A minibinder for a phage tail tip lysozyme

The target is a phage tail tip lysozyme from Lactobacillales, possibly just one domain of it.

Target sequence: MKEGESKLGQQETAKQIWDYLTSRGWSKQSVAALLGNMQSESGIIPDRWESDIVGNMNGGYGLVQWTPATKYIDWAKSNGLVYQDVISQCKRLEWEVANSQQFYHPTMTFAQFTKSTQSPEELADIFIRYYERPLNPNQPVRGTQARYWYNLFQNTTGVLDPKTKQTKEKLRCI

Starting minibinder: QPPLTRRIVAALREAHGLPPRGRDGRPPPYDENGERRPLIVLNEPEVQRLIARIRAAEAAEAQ

All structures and binding effects described here are computed predictions, not measurements.

Round 1 tries p.Pro29Arg in the binder. Once it is made, the predicted interaction with the target is undermined. Pro29 sits in a loop against target Gly43 and Ile45, whereas the arginine variant has no reliable pose. A compact, rigid ring probably suits this spot better than a long, charged chain.

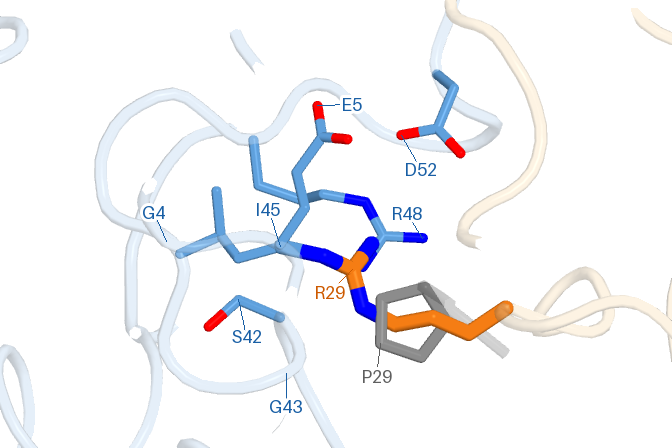
Binder p.Pro29Arg near target Gly43, Ile45 and Arg48, with the old side chain gray, the new one orange and target residues blue. These views use one predicted model apiece and draw its polar contacts as dashes; the description keeps to bonds found in a majority of the models.

According to the structural model, round 2's p.Leu12Glu + p.Tyr30Phe + p.Ile40Tyr decreases binding. In the running best, Leu12 grazes target Ile53, Tyr30 rests on target Ser6, Lys7 and Ile45, and Ile40 packs on target Ile53 while pairing its backbone with target Asp52 and Val54. The variant cannot be placed confidently, and any of the three changes could be responsible.

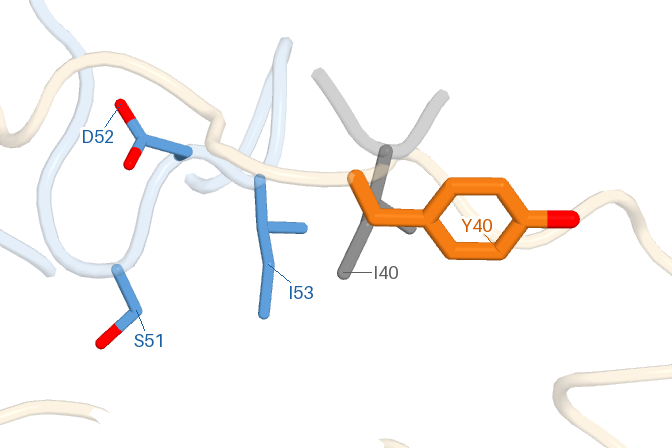
p.Ile40Tyr, overlaid on the earlier pose, beside target Ser51, Asp52 and Ile53.

In round 3, the p.Ile40Ser variant shows reduced predicted binding, with no dependable pose. Serine can still make backbone hydrogen bonds, but it is too small and polar to cover target Ile53. That hydrophobic contact may help hold the paired backbones together.

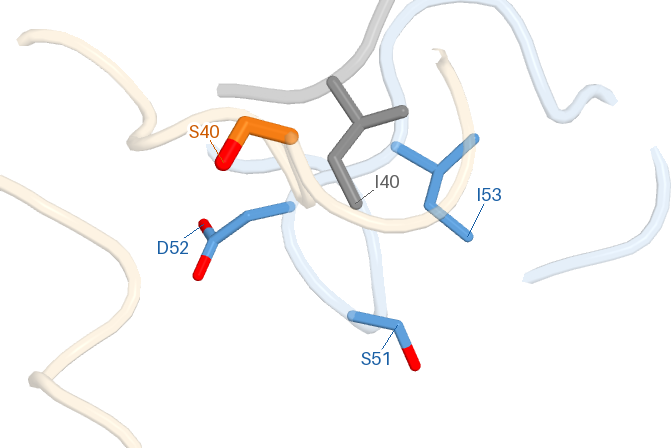
p.Ile40Ser, overlaid on the earlier pose, beside target Ser51, Asp52 and Ile53.

Once round 4's p.Asp24Leu + p.Pro29Glu + p.Arg36Leu is made, the modelled interaction weakens and the pose becomes uncertain. Asp24 only brushes target Gln139, but loop residue Arg36 lies on target Glu5 and Ile45, hydrogen bonds to the backbone of target Asp47 and forms a salt bridge with target Asp52. Leucine cannot supply those polar contacts, though replacing Pro29 could also explain the decline.

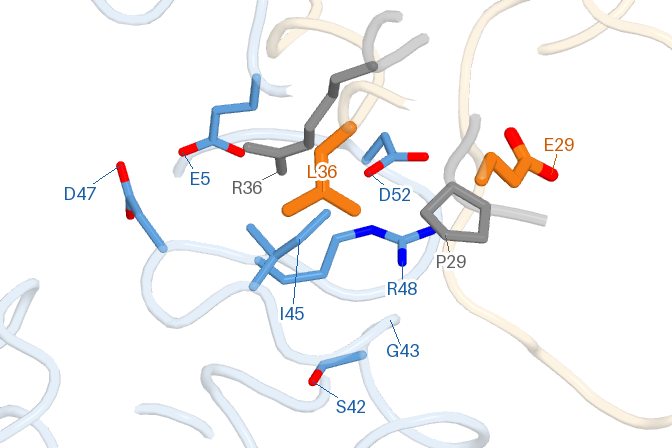
p.Arg36Leu and p.Pro29Glu, overlaid on the earlier pose, near target Glu5, Ile45, Asp47 and Asp52.

For round 5, the model predicts that p.Pro3Tyr greatly increases binding, and it joins the running best. Neither residue at this loop position near the binder's N terminus touches the target steadily. Elsewhere, binder Arg13 stops packing on target Ser51. The contacts do not explain the gain.

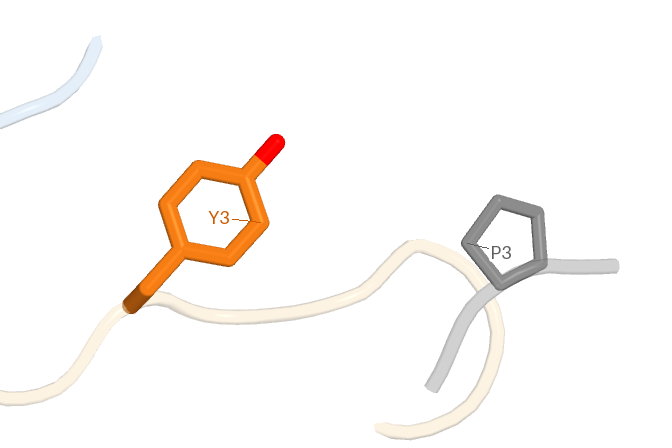
p.Pro3Tyr, with the old binder overlaid on the new pose and no target residue close enough to draw.

The p.Leu39Gly variant of round 6 shows improved predicted binding and is carried forward. Leu39 packs on target Asp52 and Val54, which glycine hardly reaches. Meanwhile, binder Arg36 gains a salt bridge with target Asp47 and escapes the like charge of target Arg48. Losing a side chain may give the loop room and flexibility to settle more favorably.

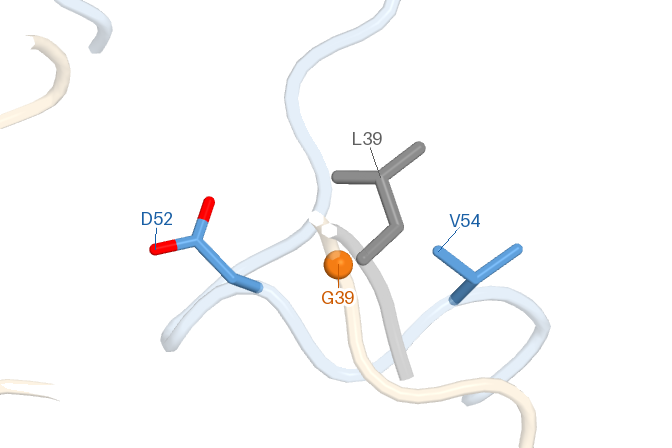
p.Leu39Gly beside target Asp52 and Val54.

With p.Leu12Phe + p.Pro27Leu + p.Pro38Ala in round 7, the predicted interaction is undermined. Phe12, in the first helix, packs on target Ile53 where leucine only grazed it, but binder Ile40 loses its own packing there. Positions 27 and 38 keep their contacts, and binder Leu42 gains a backbone bond to target Val54. The ring may displace Ile40, or removing two prolines may loosen the loop.

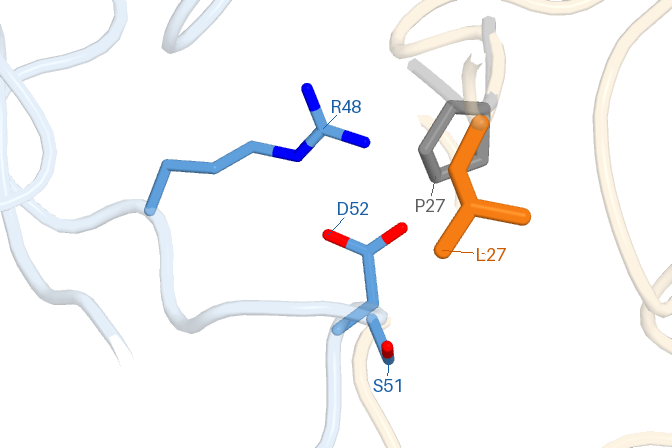
p.Pro27Leu near target Arg48, Ser51 and Asp52.

According to the model, round 8's p.Pro29Glu + p.Pro38Asn + p.Leu42Gln sharply decreases binding, leaving no trustworthy pose. Both prolines touch the target only lightly in the running best, while Leu42 packs on target Ile53 and Asn56. Polar glutamine is plausibly a poor partner for Ile53, but its effect cannot be separated from the loss of loop rigidity.

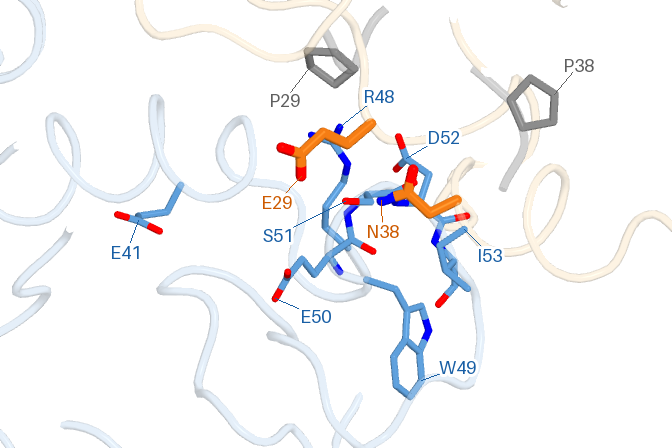
p.Pro29Glu and p.Pro38Asn, overlaid on the earlier pose, near target Glu41 and the stretch from Arg48 to Ile53.

In round 9, the p.Tyr30His variant shows weaker predicted binding. Tyrosine spans target Ser6, Lys7 and Ile45, while histidine keeps only Ser6, and binder Arg36 again lies near target Arg48. In this pose, the smaller, more polar ring seems to cover the patch less well.

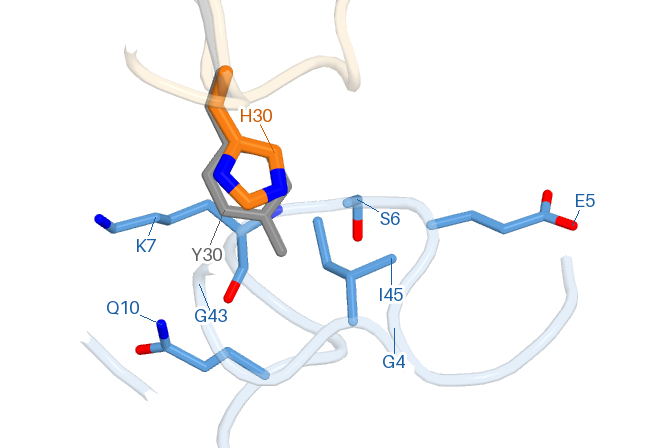
p.Tyr30His near target Ser6, Lys7 and Ile45.

Once p.Val9Ile + p.Arg37Leu is made in round 10, the predicted interaction is strengthened, and both substitutions are kept. Helix position 9 just brushes target Ser51 before and after, and loop position 37 has no steady contact either way. However, binder Pro28 gains a backbone hydrogen bond to target Arg48, and binder Pro29 packs on target Gly43. The benefit looks indirect and cannot be assigned to either change.

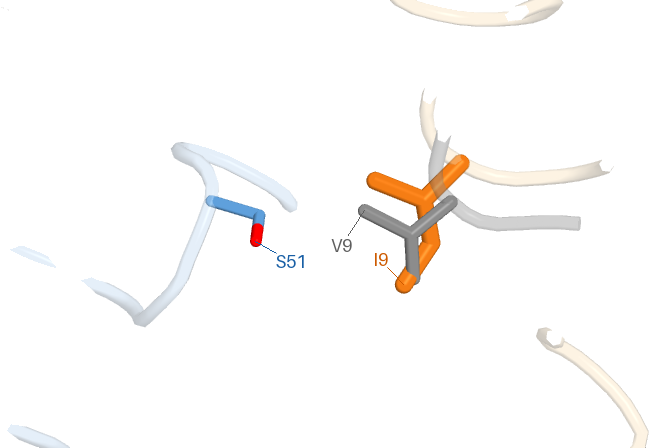
p.Val9Ile beside target Ser51.

Round 11's p.Arg23Phe + p.Tyr30His decreases binding in the model. Phe23 grazes target Ser51, where arginine had no steady contact. His30 gives up all of tyrosine's contacts, including a hydrogen bond to the backbone of target Gly43. The binder shifts, bringing its Gln1 onto target Met57 and Asn58 and its Leu4 onto target Ile53, but separating its Arg26 from target Glu41 and its Pro27 from target Arg48. The new contacts apparently fail to compensate.

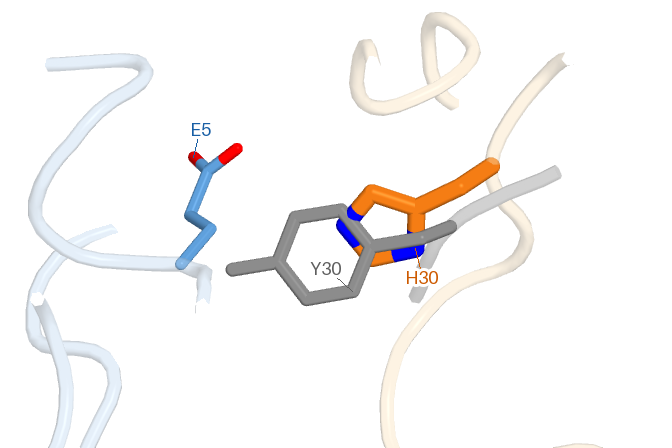
p.Tyr30His near target Glu5, with the old binder overlaid on the new pose.

The p.Gly39Leu variant in round 12 shows greatly reduced predicted binding. Leucine regains its packing on target Asp52 and Val54, but the pose shifts. Although binder Leu4 and Ile9 pick up contacts, Pro28 and Pro29 lose those gained in round 10, and Arg36 returns to the vicinity of target Arg48. Together with round 6, this suggests that bulk at position 39 costs the surrounding loop more than it contributes locally.

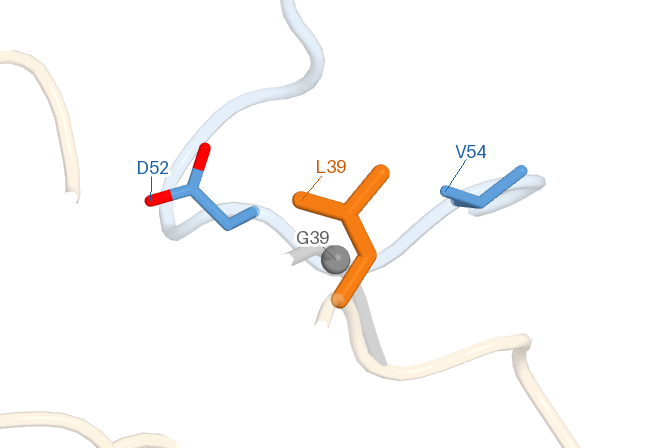
p.Gly39Leu beside target Asp52 and Val54.

Once round 13's p.Leu12Trp + p.Arg36Lys + p.Val41Ala is made, the modelled interaction is severely undermined and no pose is convincing. Tryptophan adds bulk where Leu12 grazes target Ile53, and alanine shortens a side chain that packs on target Val54. Lysine keeps Arg36's charge but lacks the broad guanidinium group that engages target Asp47. Each could contribute.

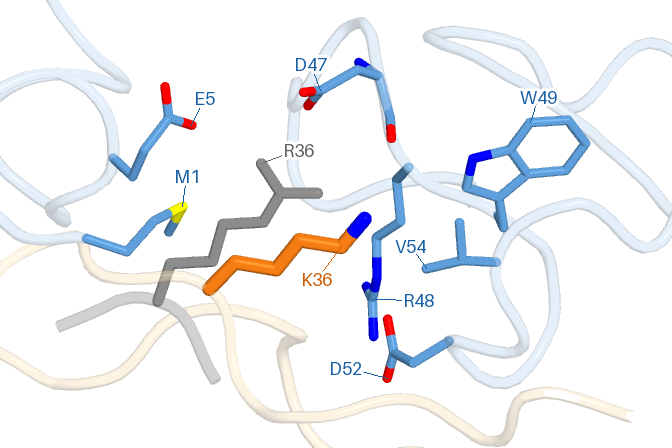
p.Arg36Lys, overlaid on the earlier pose, near target Glu5, Asp47 and Arg48.

According to the model, p.Leu4Ile + p.Ile9Met + p.Arg13Gln strongly decreases binding in round 14. Light contacts at positions 4 and 9 become firmer, with Ile4 on target Asn56 and Met9 on target Glu50, Ser51 and Ile53. Neutral Gln13 keeps the hydrogen bond to target Ser51's backbone but loses the salt bridge with target Asp52. The pose shifts, and binder Arg26 and Pro27 lose their bonds to target Glu41 and Arg48. Extra helix packing may come at the loop's expense.

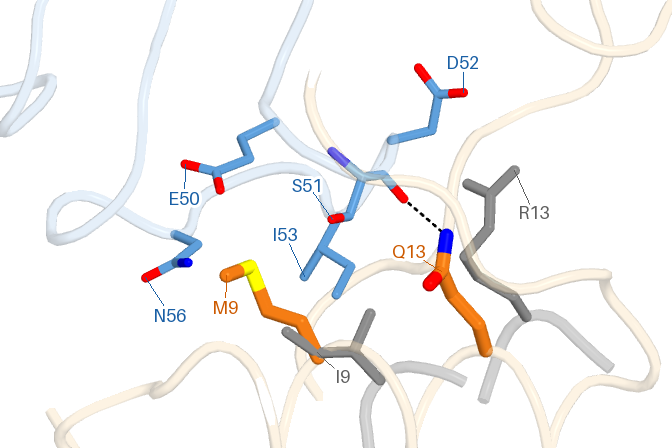
p.Ile9Met and p.Arg13Gln near target Glu50, Ser51, Asp52 and Ile53.

In round 15, the p.Leu18Pro + p.Gly34Ile + p.Ile40Leu variant shows much weaker predicted binding and cannot be positioned reliably. Leu18 only skims target Asp52, but Gly34 makes a backbone hydrogen bond with target Lys7, possibly using a conformation that isoleucine resists. Leucine at position 40 stays hydrophobic but moves the branch point of the side chain facing target Ile53. The individual effects are unknown.

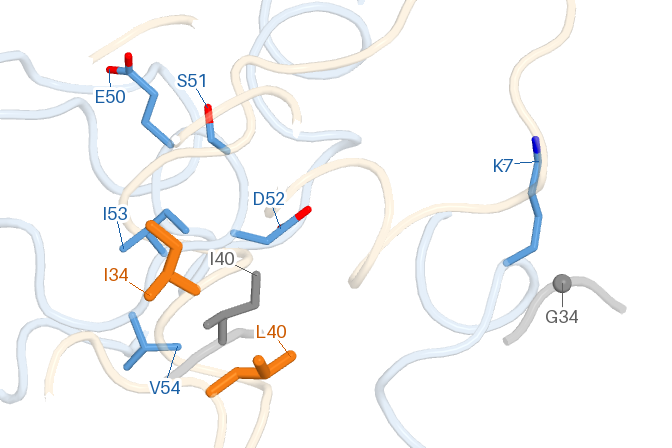
p.Ile40Leu and p.Gly34Ile, overlaid on the earlier pose, near target Lys7, Asp52, Ile53 and Val54.

With round 16's p.Tyr30Arg + p.Gly34Ser + p.Leu42Phe, the predicted interaction deteriorates greatly, again without a credible pose. The combination replaces the ring lying on target Ser6, Lys7 and Ile45 with a positive charge, restricts the backbone that bonds to target Lys7, and enlarges a side chain on target Ile53. Repulsion, strain and crowding are all possible causes.

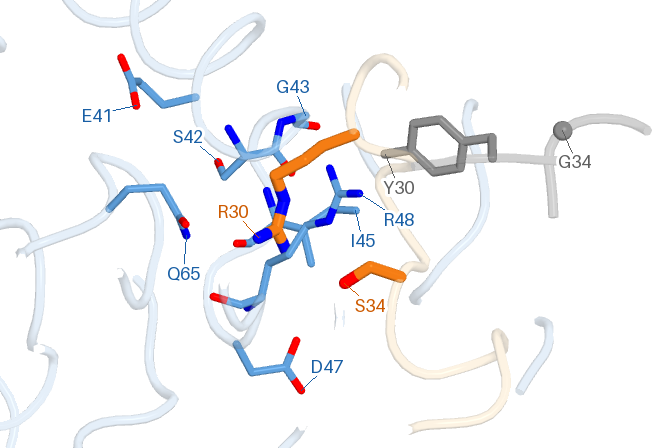
p.Tyr30Arg and p.Gly34Ser, overlaid on the earlier pose, near target Gly43, Ile45 and Arg48.

The model predicts that p.Pro2Asp + p.Ile9Leu + p.Arg13Lys, in round 17, sharply decreases binding, and it finds no secure placement. Pro2 and Ile9 only brush target Asn58 and Ser51, respectively, while Arg13 bonds to both target Ser51 and Asp52. Lysine may span that pair less well, though it is not tested alone.

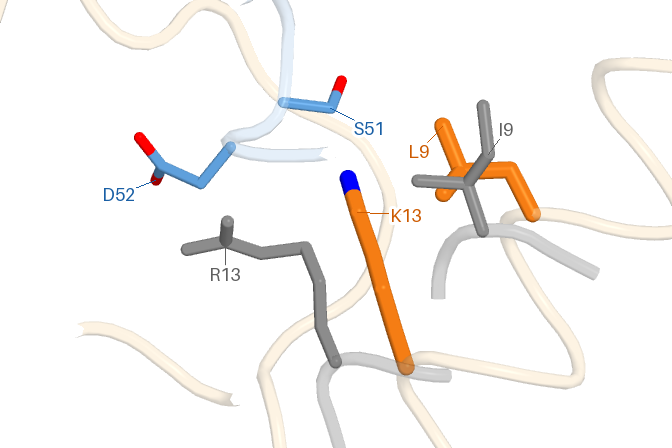
p.Arg13Lys and p.Ile9Leu, overlaid on the earlier pose, beside target Ser51 and Asp52.

Round 18's p.Arg13Leu + p.Gly34Leu variant shows greatly reduced predicted binding, with its pose unresolved. Leucine's side chain cannot reproduce Arg13's hydrogen bond to target Ser51 or its salt bridge with target Asp52. The loop also loses the glycine that bonds to target Lys7, so either substitution may be to blame.

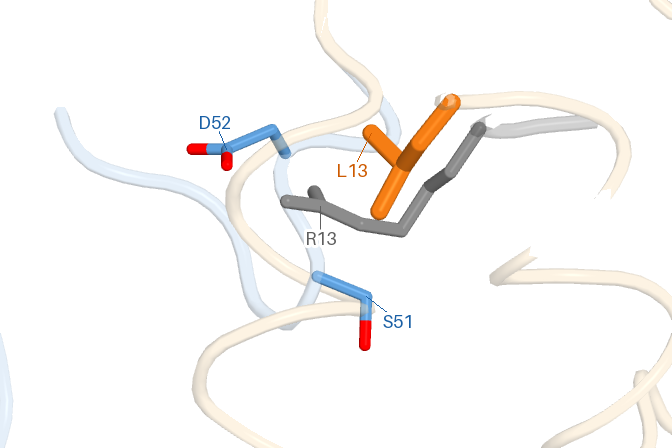
p.Arg13Leu, overlaid on the earlier pose, beside target Ser51 and Asp52.

Once p.Arg23Phe + p.Tyr30His + p.Glu44Gln is made in round 19, the predicted interaction is greatly strengthened, and all three are kept. The pose shifts. Phe23 now grazes target Ser40 and Arg48, and His30 leaves tyrosine's patch for target Met1. Binder Gln1 and Leu4 gain contacts with target Asn58, Ile53 and Asn56, while binder Arg13 and Arg26 lose their salt bridges. This variant differs from round 11 only by p.Glu44Gln, so that substitution makes the difference in this background. Position 44 has no steady target contact before or after. Removing a negative charge might help against a site rich in acidic residues, but the contacts do not establish that.

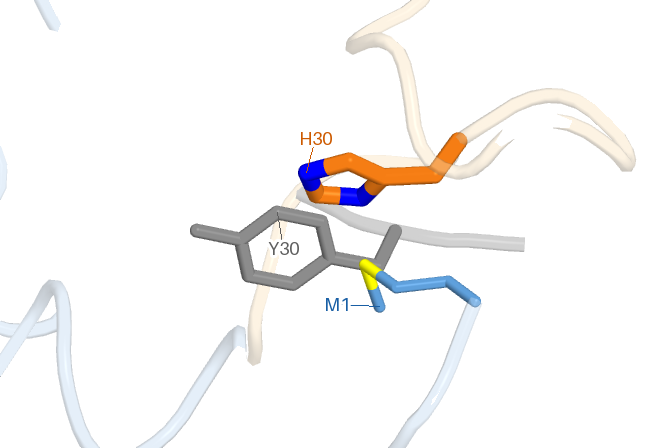
p.Tyr30His near target Met1, with the old binder overlaid on the new pose.

The best design overall carries p.Pro3Tyr + p.Val9Ile + p.Arg23Phe + p.Tyr30His + p.Arg37Leu + p.Leu39Gly + p.Glu44Gln. It is predicted to bind far better than the starting design, with a confidently modelled interface.

Final minibinder: QPYLTRRIIAALREAHGLPPRGFDGRPPPHDENGERLPGIVLNQPEVQRLIARIRAAEAAEAQ

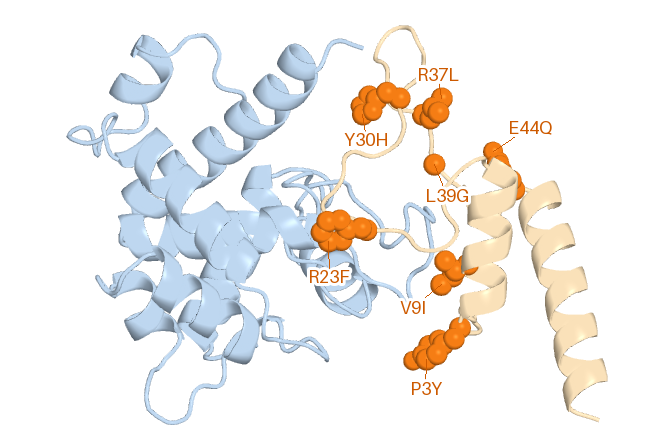
The final complex, with the target pale blue, the binder pale orange and side chains that differ from the start shown as orange spheres.

The predictions favor a binder that surrounds target Ile53 with aliphatic side chains and pairs with the backbone beside it. Binder Leu4, Ile9, Ile40 and Leu42 provide the packing, with Ile40 making backbone bonds to target Asp52 and Val54, and Leu42 to target Val54. Position 40 does better as isoleucine than as serine, and its neighbor at 39 does better as glycine than as leucine.

Around target Arg48, the final model favors a polar network. Binder Asp24 forms a salt bridge with it and hydrogen bonds to the backbones of target Gly43 and Ser51. Binder Gly25 and Arg26 add backbone bonds to target Ser40 and Arg48, and Pro28 packs on target Ile45 and Arg48. Binder Arg13 and Arg36 reach the backbones of target Ser51 and Asp47, so arginine is the safer choice at both, although neither is replaced on its own.

The predictions argue against arginine at position 29 and, less directly because the changes come in groups, against replacing Gly34 or putting more bulk at position 12. Histidine at position 30 is favored only in the variant that also has Phe23 and Gln44. Added packing is no guarantee of better predicted binding, and positions without steady target contact deserve attention, since tyrosine at 3 and glutamine at 44 account for the two large predicted gains.